A methionine flanked by two aspartates sat in a loop at the centre of this site on an Actinomycetes histidine kinase. Around it, helices presented a patch of alanines, a phenylalanine and a pair of arginines to the binder, an antibody Fv. Every structure and binding effect described here was computed, and none was measured.

Target sequence: MDRVAVGRVFIVDDSEPFRAVARALLESGGYQVVGDAGTGAEALAGVPEAGPDVVLLDIALPDMDGFSVCRALRRTAPDATVVFCSVRDAEHYGDAVERSSAAGFLPKSTLSAAALALIVARRAERR

Starting Fv: VH: QVQLVQSGAEVKKPGASVKVSCKASGYTFTDANMNWMRQAPGQGLEWMGWISFAGGNSKYADKFQGRVTFTLDTSISTAYMELSRLRSDDTAVYYCARGDEDEAVQLGYWGQGTLVTVSS VL: DVVMTQSPLSLPVTLGQPASISCRSSQSVLFSAGENALHWYLQKPGQSPQLLIYKASDRASGVPDRFSGSGSGTDFTLKISRVEAEDVGVYYCMQYYQLPFTFGQGTKLEIK

A model of the two together, with the target as the first chain:
């Protein structure tokens, strides 16, 4: 898929209220939310099973950081596009986001289906 | 092969602090979470928390919040656990442990343990 | 906290005979994806713990096939088909379904 796609998304965040808001925003924009997880371990179990196109991944998880989840998903769900999210801006993490295999980063305050789709489309064009 | 080598046994008085080191060798220190556990004499294992180099994050079990600090020194591939305001019931063997880069929660690599004795 | 309860706490076994260790969690540790968030460790005398079984049923690298794990949800079993002298030690189950990670009390396996 080399163009902007609205597809299947898996949401990883320790805040159940945030997962509910993210689901509503993404579904209203045409995504299908195929699963969610509140911990890194739950995401590592669930993402391969759910087979999403996109994983929206919080960096601050209770059992591990999102960078660790992203690294593990390269092996177990290599076709899933990872986009980090955080209450902080990407600059807070130095170059860790850029050194990762993730497609990009969204501050939680700017989350929308359009913003997510744009990041995914830009990753697909670079492939 | 990954090895975790911890600092030697310590004897402390109540109210003091202890800092246990865990030096990684054999591969990639910077890509793994380091977990800390302890085991009081004749007792089971207790998880204390973790620290990650990549994200600069750490998490402490609620029981230890405010008394324990995890730090890293990547230049010498060493993780540290400091426990303050020691009490006699902090007497335990303290372990560092990690998983593989891709399976962080498996905790397949453990240090040899560090006995910390707290007595007056 | 998820409480992990092991039985028996002491397990004397004759060499070459089977052994079975039970671990029960106070709530389900089964992720909705069908994966159990449960590991088994062995702590041999004077050593640090070593991983035996991960995700309830998968043997860790280098672990002999006489060890097997089974169960789901709240009830788990570690089996040793034929106990050998090097199997002596304390066996722990651990859940990582939620924080804090918690261990069972341990089962001490001894040769009688």
């Amino acid at each position: 898929m080399d163009r902007v796609a609205v597809g299947r998304v898996f949401i990883v965040d320790d805040s159940e209220p945030f997962r509910a808001v993210a689901r509503a925003l993404l579904e209203s924009g045409g995504y299908q939310v195929v699963g969610d997880a509140g911990t890194g371990a739950e995401a590592l179990a669930g993402v391969p099973e759910a087979g999403p196109d996109v994983v929206l991944l919080d960096i601050a998880l209770p059992d591990m950081d999102g960078f660790s989840v992203c690294r593990a998903l390269r092996r177990t769900a290599p076709d899933a596009t990872v986009v980090f999210c955080s209450v902080r801006d990407a600059e807070h993490y130095g170059d860790a986001v850029e050194r990762s295999s993730a497609a990009g980063f969204l501050p939680k305050s700017t989350l929308s289906a359009a913003a997510l789709a744009l990041i995914v489309a830009r990753r697909a064009e670079r492939r | 092969q990954v090895q975790l080598v911890q600092s030697g046994a310590e004897v402390k008085k109540p109210g003091a602090s202890v800092k246990v080191s865990c030096k990684a060798s054999g591969y990639t220190f910077t890509d793994a979470n380091m977990n800390w556990m302890r085991q009081a004499p004749g007792q089971g294992l207790e998880w204390m928390g973790w620290i990650s180099f990549a994200g600069g994050n750490s998490k402490y079990a609620d029981k230890f919040q405010g008394r324990v600090t995890f730090t890293l020194d990547t230049s010498i591939s060493t993780a540290y656990m400091e426990l303050s305001r020691l009490r006699s019931d902090d007497t335990a063997v303290y372990y560092c442990a990690r998983g593989d880069e891709d399976e962080a929660v498996q905790l397949g690599y453990w240090g040899q343990g560090t006995l910390v004795t707290v007595s007056s | 906290d998820v409480v992990m309860t092991q039985s028996p706490l002491s397990l004397p076994v004759t060499l070459g005979q089977p052994a079975s260790i039970s671990c029960r969690s106070s709530q389900s540790v089964l992720f909705s994806a069908g994966e159990n968030a449960l590991h088994w460790y062995l702590q041999k005398p004077g050593q640090s713990p070593q991983l035996l079984i991960y995700k309830a049923s998968d043997r860790a690298s280098g672990v002999p096939d006489r060890f097997s794990g089974s169960g789901s949800g709240t009830d788990f079993t570690l089996k040793i088909s034929r106990v050998e002298a090097e199997d002596v030690g304390v066996y722990y189950c651990m859940q990582y379904y939620q924080l804090p990670f918690t261990f069972g009390q341990g089962t001490k396996l001894e040769i009688k």

Residues are numbered sequentially along each chain, not by an antibody scheme. At the start, the heavy chain covered the target's Pro62–Asp65 loop and the following helix, from Phe67 to Arg75. The light chain met target Ala41, Glu42 and Ala45, and shared Pro62 and Asp63.

The first design carried heavy-chain F29Y+G55S. Phe29 in CDR-H1 had no stable contact with the target, while Gly55 in CDR-H2 hydrogen-bonded through its backbone to target Asp65. Computationally, this binder compared favorably with the start, and both swaps were kept. Ser55 hydrogen-bonded to Asp65 and rested against target Phe67, Tyr29 made no lasting contact, and heavy-chain Asn33 now reached target Met64. A small hydroxyl side chain plausibly suited the aspartate, but neither swap was tested alone.

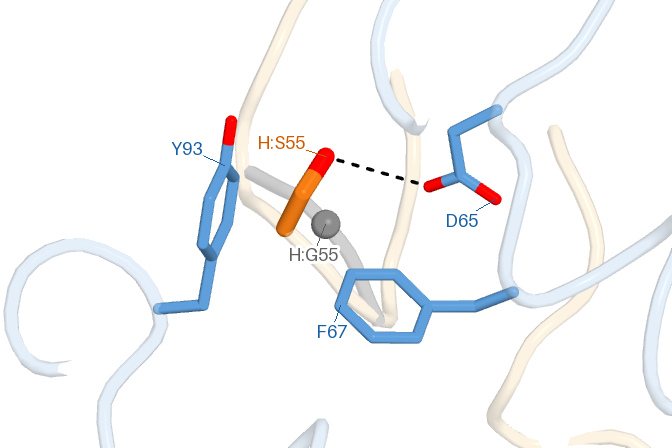
Heavy-chain G55S beside target Asp65, Phe67 and Tyr93, with the old side chain gray, the new one orange and the target's residues blue. Dashes in these pictures mark polar contacts in a single prediction; a bond that most other predictions lack is treated as absent in the text.

The next design combined heavy-chain N33D + light-chain Y96F, at positions touching target Met64 and Ala41 respectively. It was predicted to be a far looser binder than the best design so far and was dropped. No reliable pose emerged. A new carboxylate near target Asp63 and Asp65 may have been repelled, although this pair alone could not assign the blame.

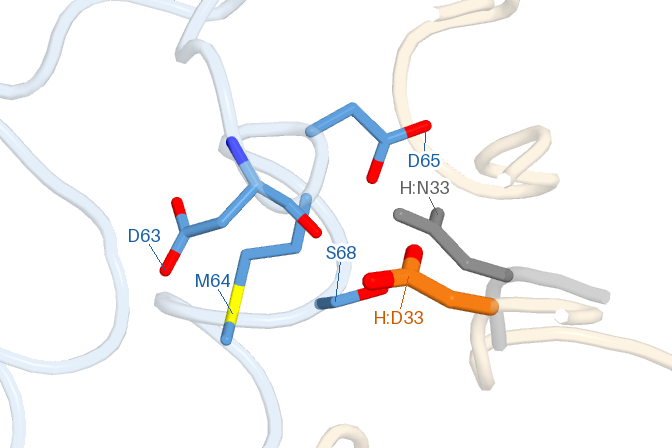
Heavy-chain N33D, laid onto the earlier design's pose, with target Asp63, Met64, Asp65 and Ser68.

Heavy-chain D31R replaced an aspartate that lay against target Arg71 and made a backbone hydrogen bond to target Ser68. The variant showed greatly reduced predicted binding, so Asp31 stayed. The complex could not be modelled with confidence, but placing a long, positive side chain beside Arg71 probably caused repulsion or crowding.

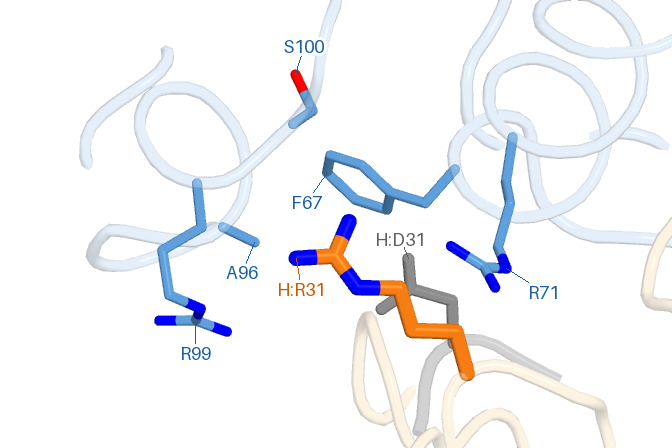
Heavy-chain D31R with target Phe67, Arg71, Ala96, Arg99 and Ser100.

Light-chain L99V shortened a CDR-L3 residue that sat against target Pro62 and Asp63. This binder was predicted to outbind the best design so far, and the swap was carried forward. Valine held both contacts, and heavy-chain Tyr29 now touched target Arg71. The more compact side chain may have let the target loop settle closer, though the local contacts did not show why it helped.

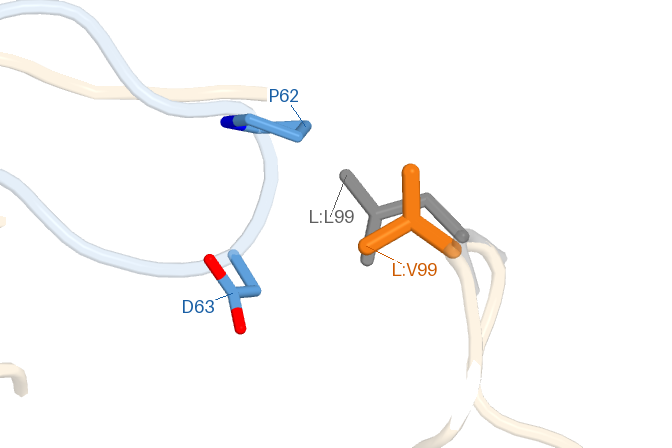
Light-chain L99V with target Pro62 and Asp63.

Heavy-chain D102S + light-chain V99A altered two parts of the interface. Asp102 in CDR-H3 had formed a salt bridge with target Arg75, and Val99 had touched target Pro62 and Asp63. With these swaps, the binder was expected to rank below the best design so far, and neither was kept. Ser102 still met Arg75 but without the charge pairing, and Ala99 reached only Pro62. Elsewhere in the heavy chain, Glu101 gained a salt bridge to target Arg71, Ser52 met Asp65 and Val105 met Met64, while Tyr29 left Arg71 and Asn33 lost a hydrogen bond to the Asp63 backbone. Either swap could have caused the decline.

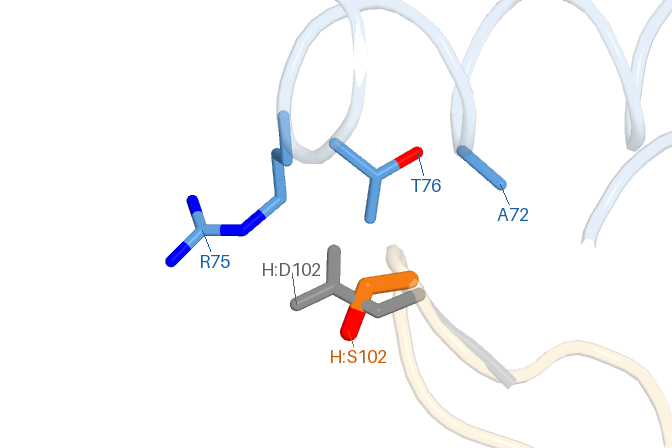
Heavy-chain D102S with target Ala72, Arg75 and Thr76.

Light-chain E35V changed a CDR-L1 glutamate that leaned on target Ala45. Computed binding was essentially unaltered, and Glu35 was retained. Valine made the same contact, suggesting that this spot did not need a charge.

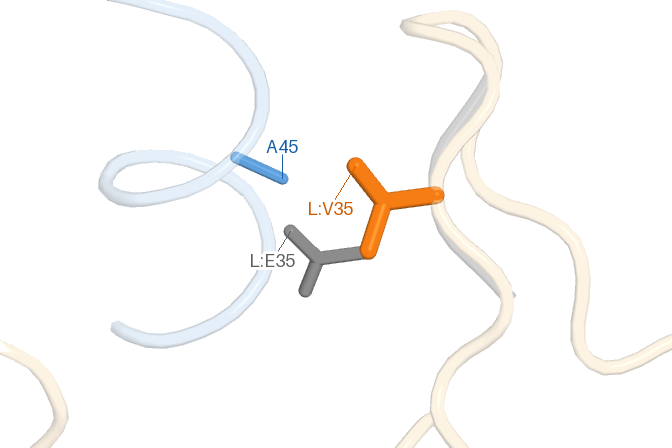
Light-chain E35V with target Ala45.

Light-chain E35Y put an aromatic ring at the same position opposite target Ala45. In the calculations, this binder compared unfavorably with the best design so far and was set aside. Tyrosine also touched Ala45, so the contacts did not explain the loss. Since glutamate and valine both fitted, the ring may simply have been too bulky.

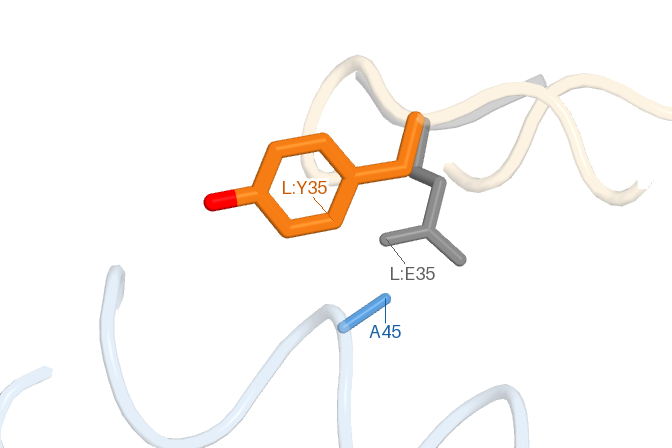
Light-chain E35Y with target Ala45.

Heavy-chain A104P replaced a CDR-H3 alanine that rested on target Met64. The result was modelled as a tighter binder than the best design so far and took its place. Proline touched both Met64 and Leu44 of the target. Heavy-chain Glu101 also came against Arg71, while heavy-chain Asn33 gave up its hydrogen bond to the Asp63 backbone. The ring probably covered more of this hydrophobic patch and may have stiffened the CDR as well.

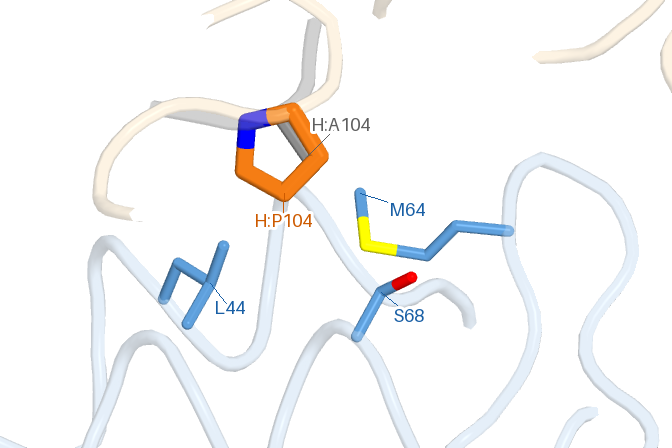
Heavy-chain A104P with target Leu44, Met64 and Ser68.

Heavy-chain E101V + light-chain Y96F removed polar groups from residues touching target Arg71 and Ala41 respectively. The binder was predicted to rank alongside the best design so far, and the pair was not adopted. Val101 and Phe96 kept those same partners. Unless their effects cancelled, neither the carboxylate nor the hydroxyl had contributed much.

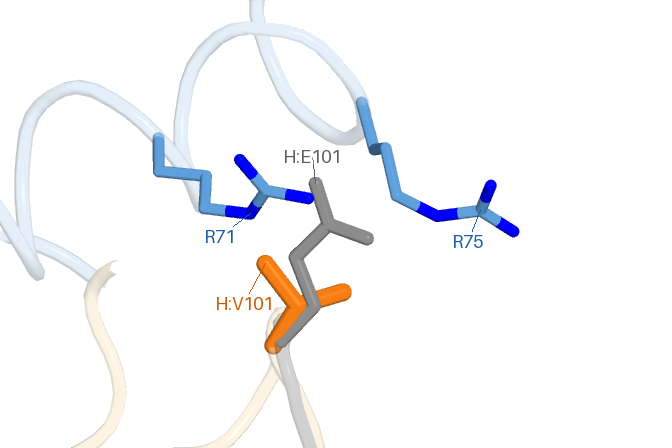
Heavy-chain E101V with target Arg71 and Arg75.

Heavy-chain D102L exchanged the salt-bridge partner of target Arg75 for a hydrophobic residue. The variant showed about the same predicted binding, and Asp102 remained. Leucine lay against Arg75, and neighbouring heavy-chain Glu101 took over the salt bridge. That handover, which had not occurred in the Ser102 design, may have made up for the missing aspartate.

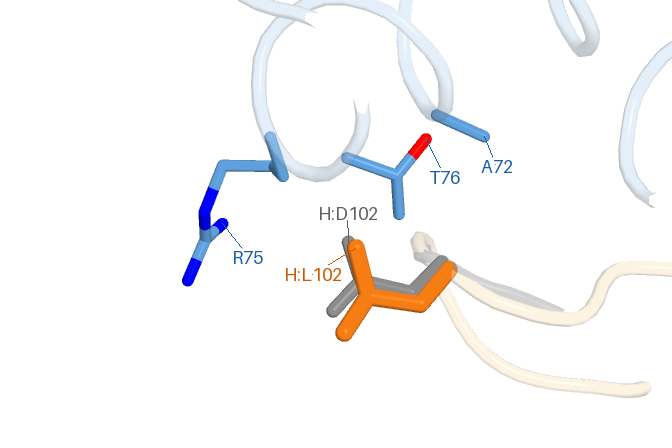
Heavy-chain D102L with target Ala72, Arg75 and Thr76.

Heavy-chain V105L lengthened a side chain that only grazed target Ala41, Asp63 and Met64. In the prediction, this binder matched the best design so far without replacing it. Leucine made firmer contact with Asp63 and Met64, but the added packing brought no evident benefit.

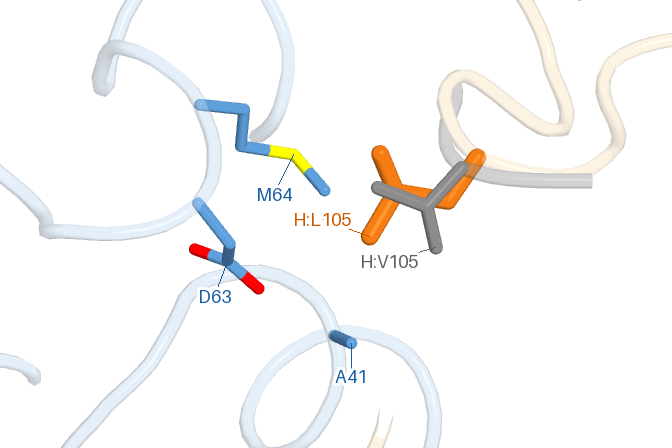
Heavy-chain V105L with target Ala41, Asp63 and Met64.

In heavy-chain N57G + light-chain S32F, the original asparagine had brushed target Ile59, His92 and Tyr93, and the serine had lightly touched target Glu42. With both swaps, the binder was expected to rank level with the best design so far, which stayed as it was. Neither new residue held a persistent contact, so both positions were probably peripheral.

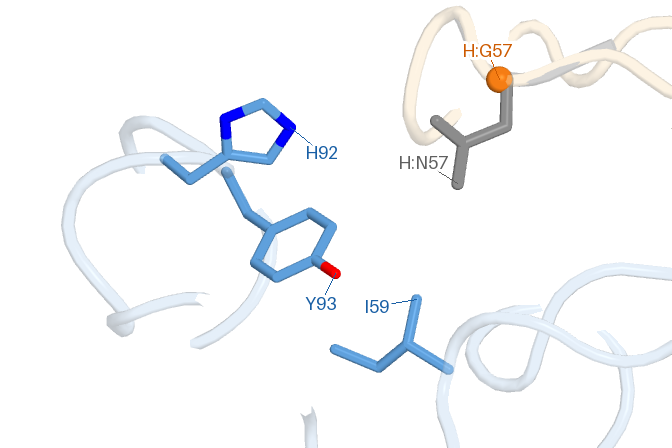
Heavy-chain N57G with target Ile59, His92 and Tyr93.

Heavy-chain W50Q replaced a CDR-H2 tryptophan that spanned target Pro62, Asp63, Met64 and Asp65 and hydrogen-bonded to the Pro62 backbone. Computed binding was far weaker, and the swap was discarded. Glutamine hydrogen-bonded to the Asp63 backbone but reproduced none of the packing, and heavy-chain Asn33 lost a hydrogen bond to target Ser68. A polar link apparently could not stand in for the broad indole face lying along the loop.

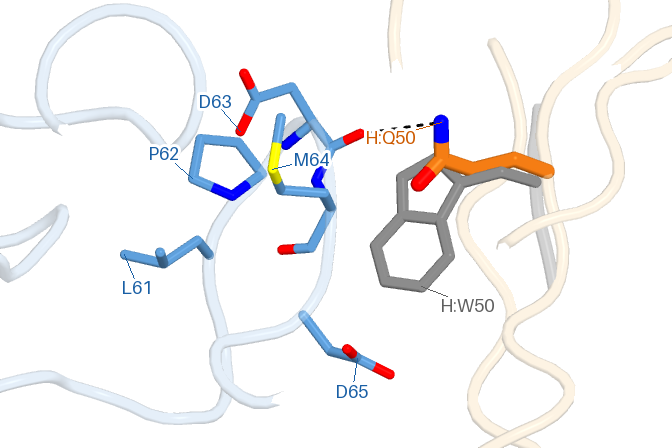
Heavy-chain W50Q with target Leu61, Pro62, Asp63, Met64 and Asp65.

Heavy-chain N33D was then made alone, where the asparagine touched target Met64 and hydrogen-bonded to Ser68. Computationally, this binder fared far worse than the best design so far, and Asn33 was kept. There was no trustworthy pose to inspect. Aspartate has nearly the same shape as asparagine, so the likely causes were the lost amide donor and a negative charge near target Asp63 and Asp65. This swap would have been enough to explain the earlier result with light-chain Y96F.

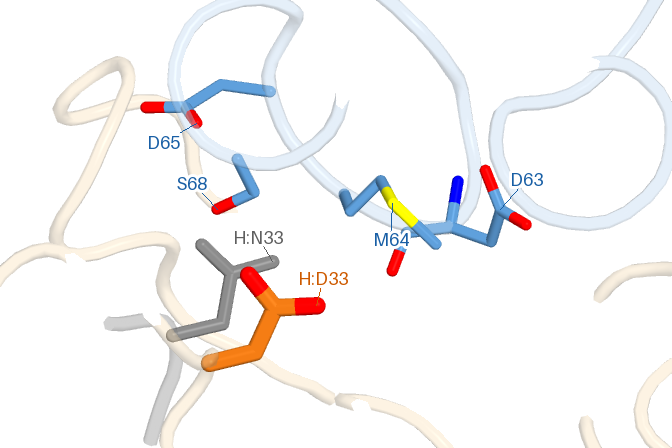
Heavy-chain N33D, superimposed on the earlier design's pose, with target Asp63, Met64, Asp65 and Ser68.

Heavy-chain W50I + light-chain F31H changed the tryptophan on the target's Pro62–Asp65 loop and a phenylalanine lying on target Ala41 and Glu42. The binder was predicted to underperform the best design so far by a wide margin and was dropped. It could not be placed reliably on the target. Loss of the indole would fit the W50Q result, though the histidine may also have contributed.

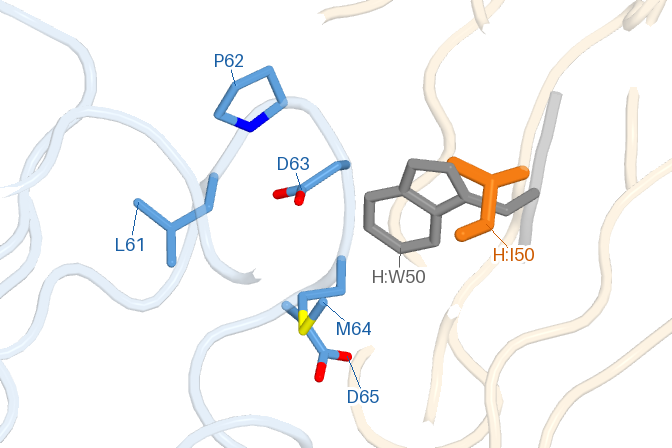
Heavy-chain W50I with target Leu61, Pro62, Asp63, Met64 and Asp65.

The best design overall carried heavy-chain F29Y+G55S+A104P and light-chain L99V. It was predicted to bind far better than the start, and its interface was modelled with confidence.

Final Fv: VH: QVQLVQSGAEVKKPGASVKVSCKASGYTYTDANMNWMRQAPGQGLEWMGWISFASGNSKYADKFQGRVTFTLDTSISTAYMELSRLRSDDTAVYYCARGDEDEPVQLGYWGQGTLVTVSS VL: DVVMTQSPLSLPVTLGQPASISCRSSQSVLFSAGENALHWYLQKPGQSPQLLIYKASDRASGVPDRFSGSGSGTDFTLKISRVEAEDVGVYYCMQYYQVPFTFGQGTKLEIK

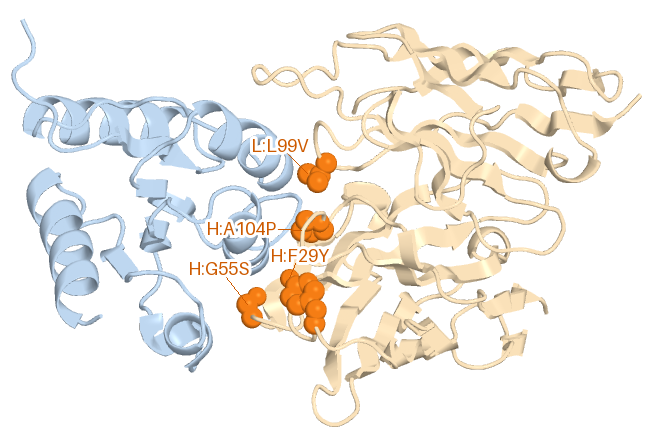
The whole final complex, with the target pale blue, the binder pale orange and the side chains that differ from the start as orange spheres.

The predictions favored a binder built around the target's Pro62–Asp65 loop, with heavy-chain Trp50 lying along it and a neutral amide at heavy-chain 33 touching Met64 and bonding to Ser68. They preferred proline to alanine at heavy-chain 104, over target Leu44 and Met64, and valine to leucine at light-chain 99, against Pro62 and Asp63. Heavy-chain Ser55, which met Asp65 and Phe67, was favored too, though only tested together with Tyr29.

The target's arginines had acidic partners in the final model, heavy-chain Asp31 for Arg71 and Asp102 for Arg75, although leucine served at 102 when Glu101 supplied the bridge. The swaps tried at heavy-chain 57, 101 and 105 and light-chain 32 offered no predicted gain. The predictions argued most strongly against replacing heavy-chain Trp50, putting an acid at heavy-chain 33 or placing arginine at heavy-chain 31. Less severely, they disfavored tyrosine at light-chain 35 and trimming heavy-chain 102 and light-chain 99 together.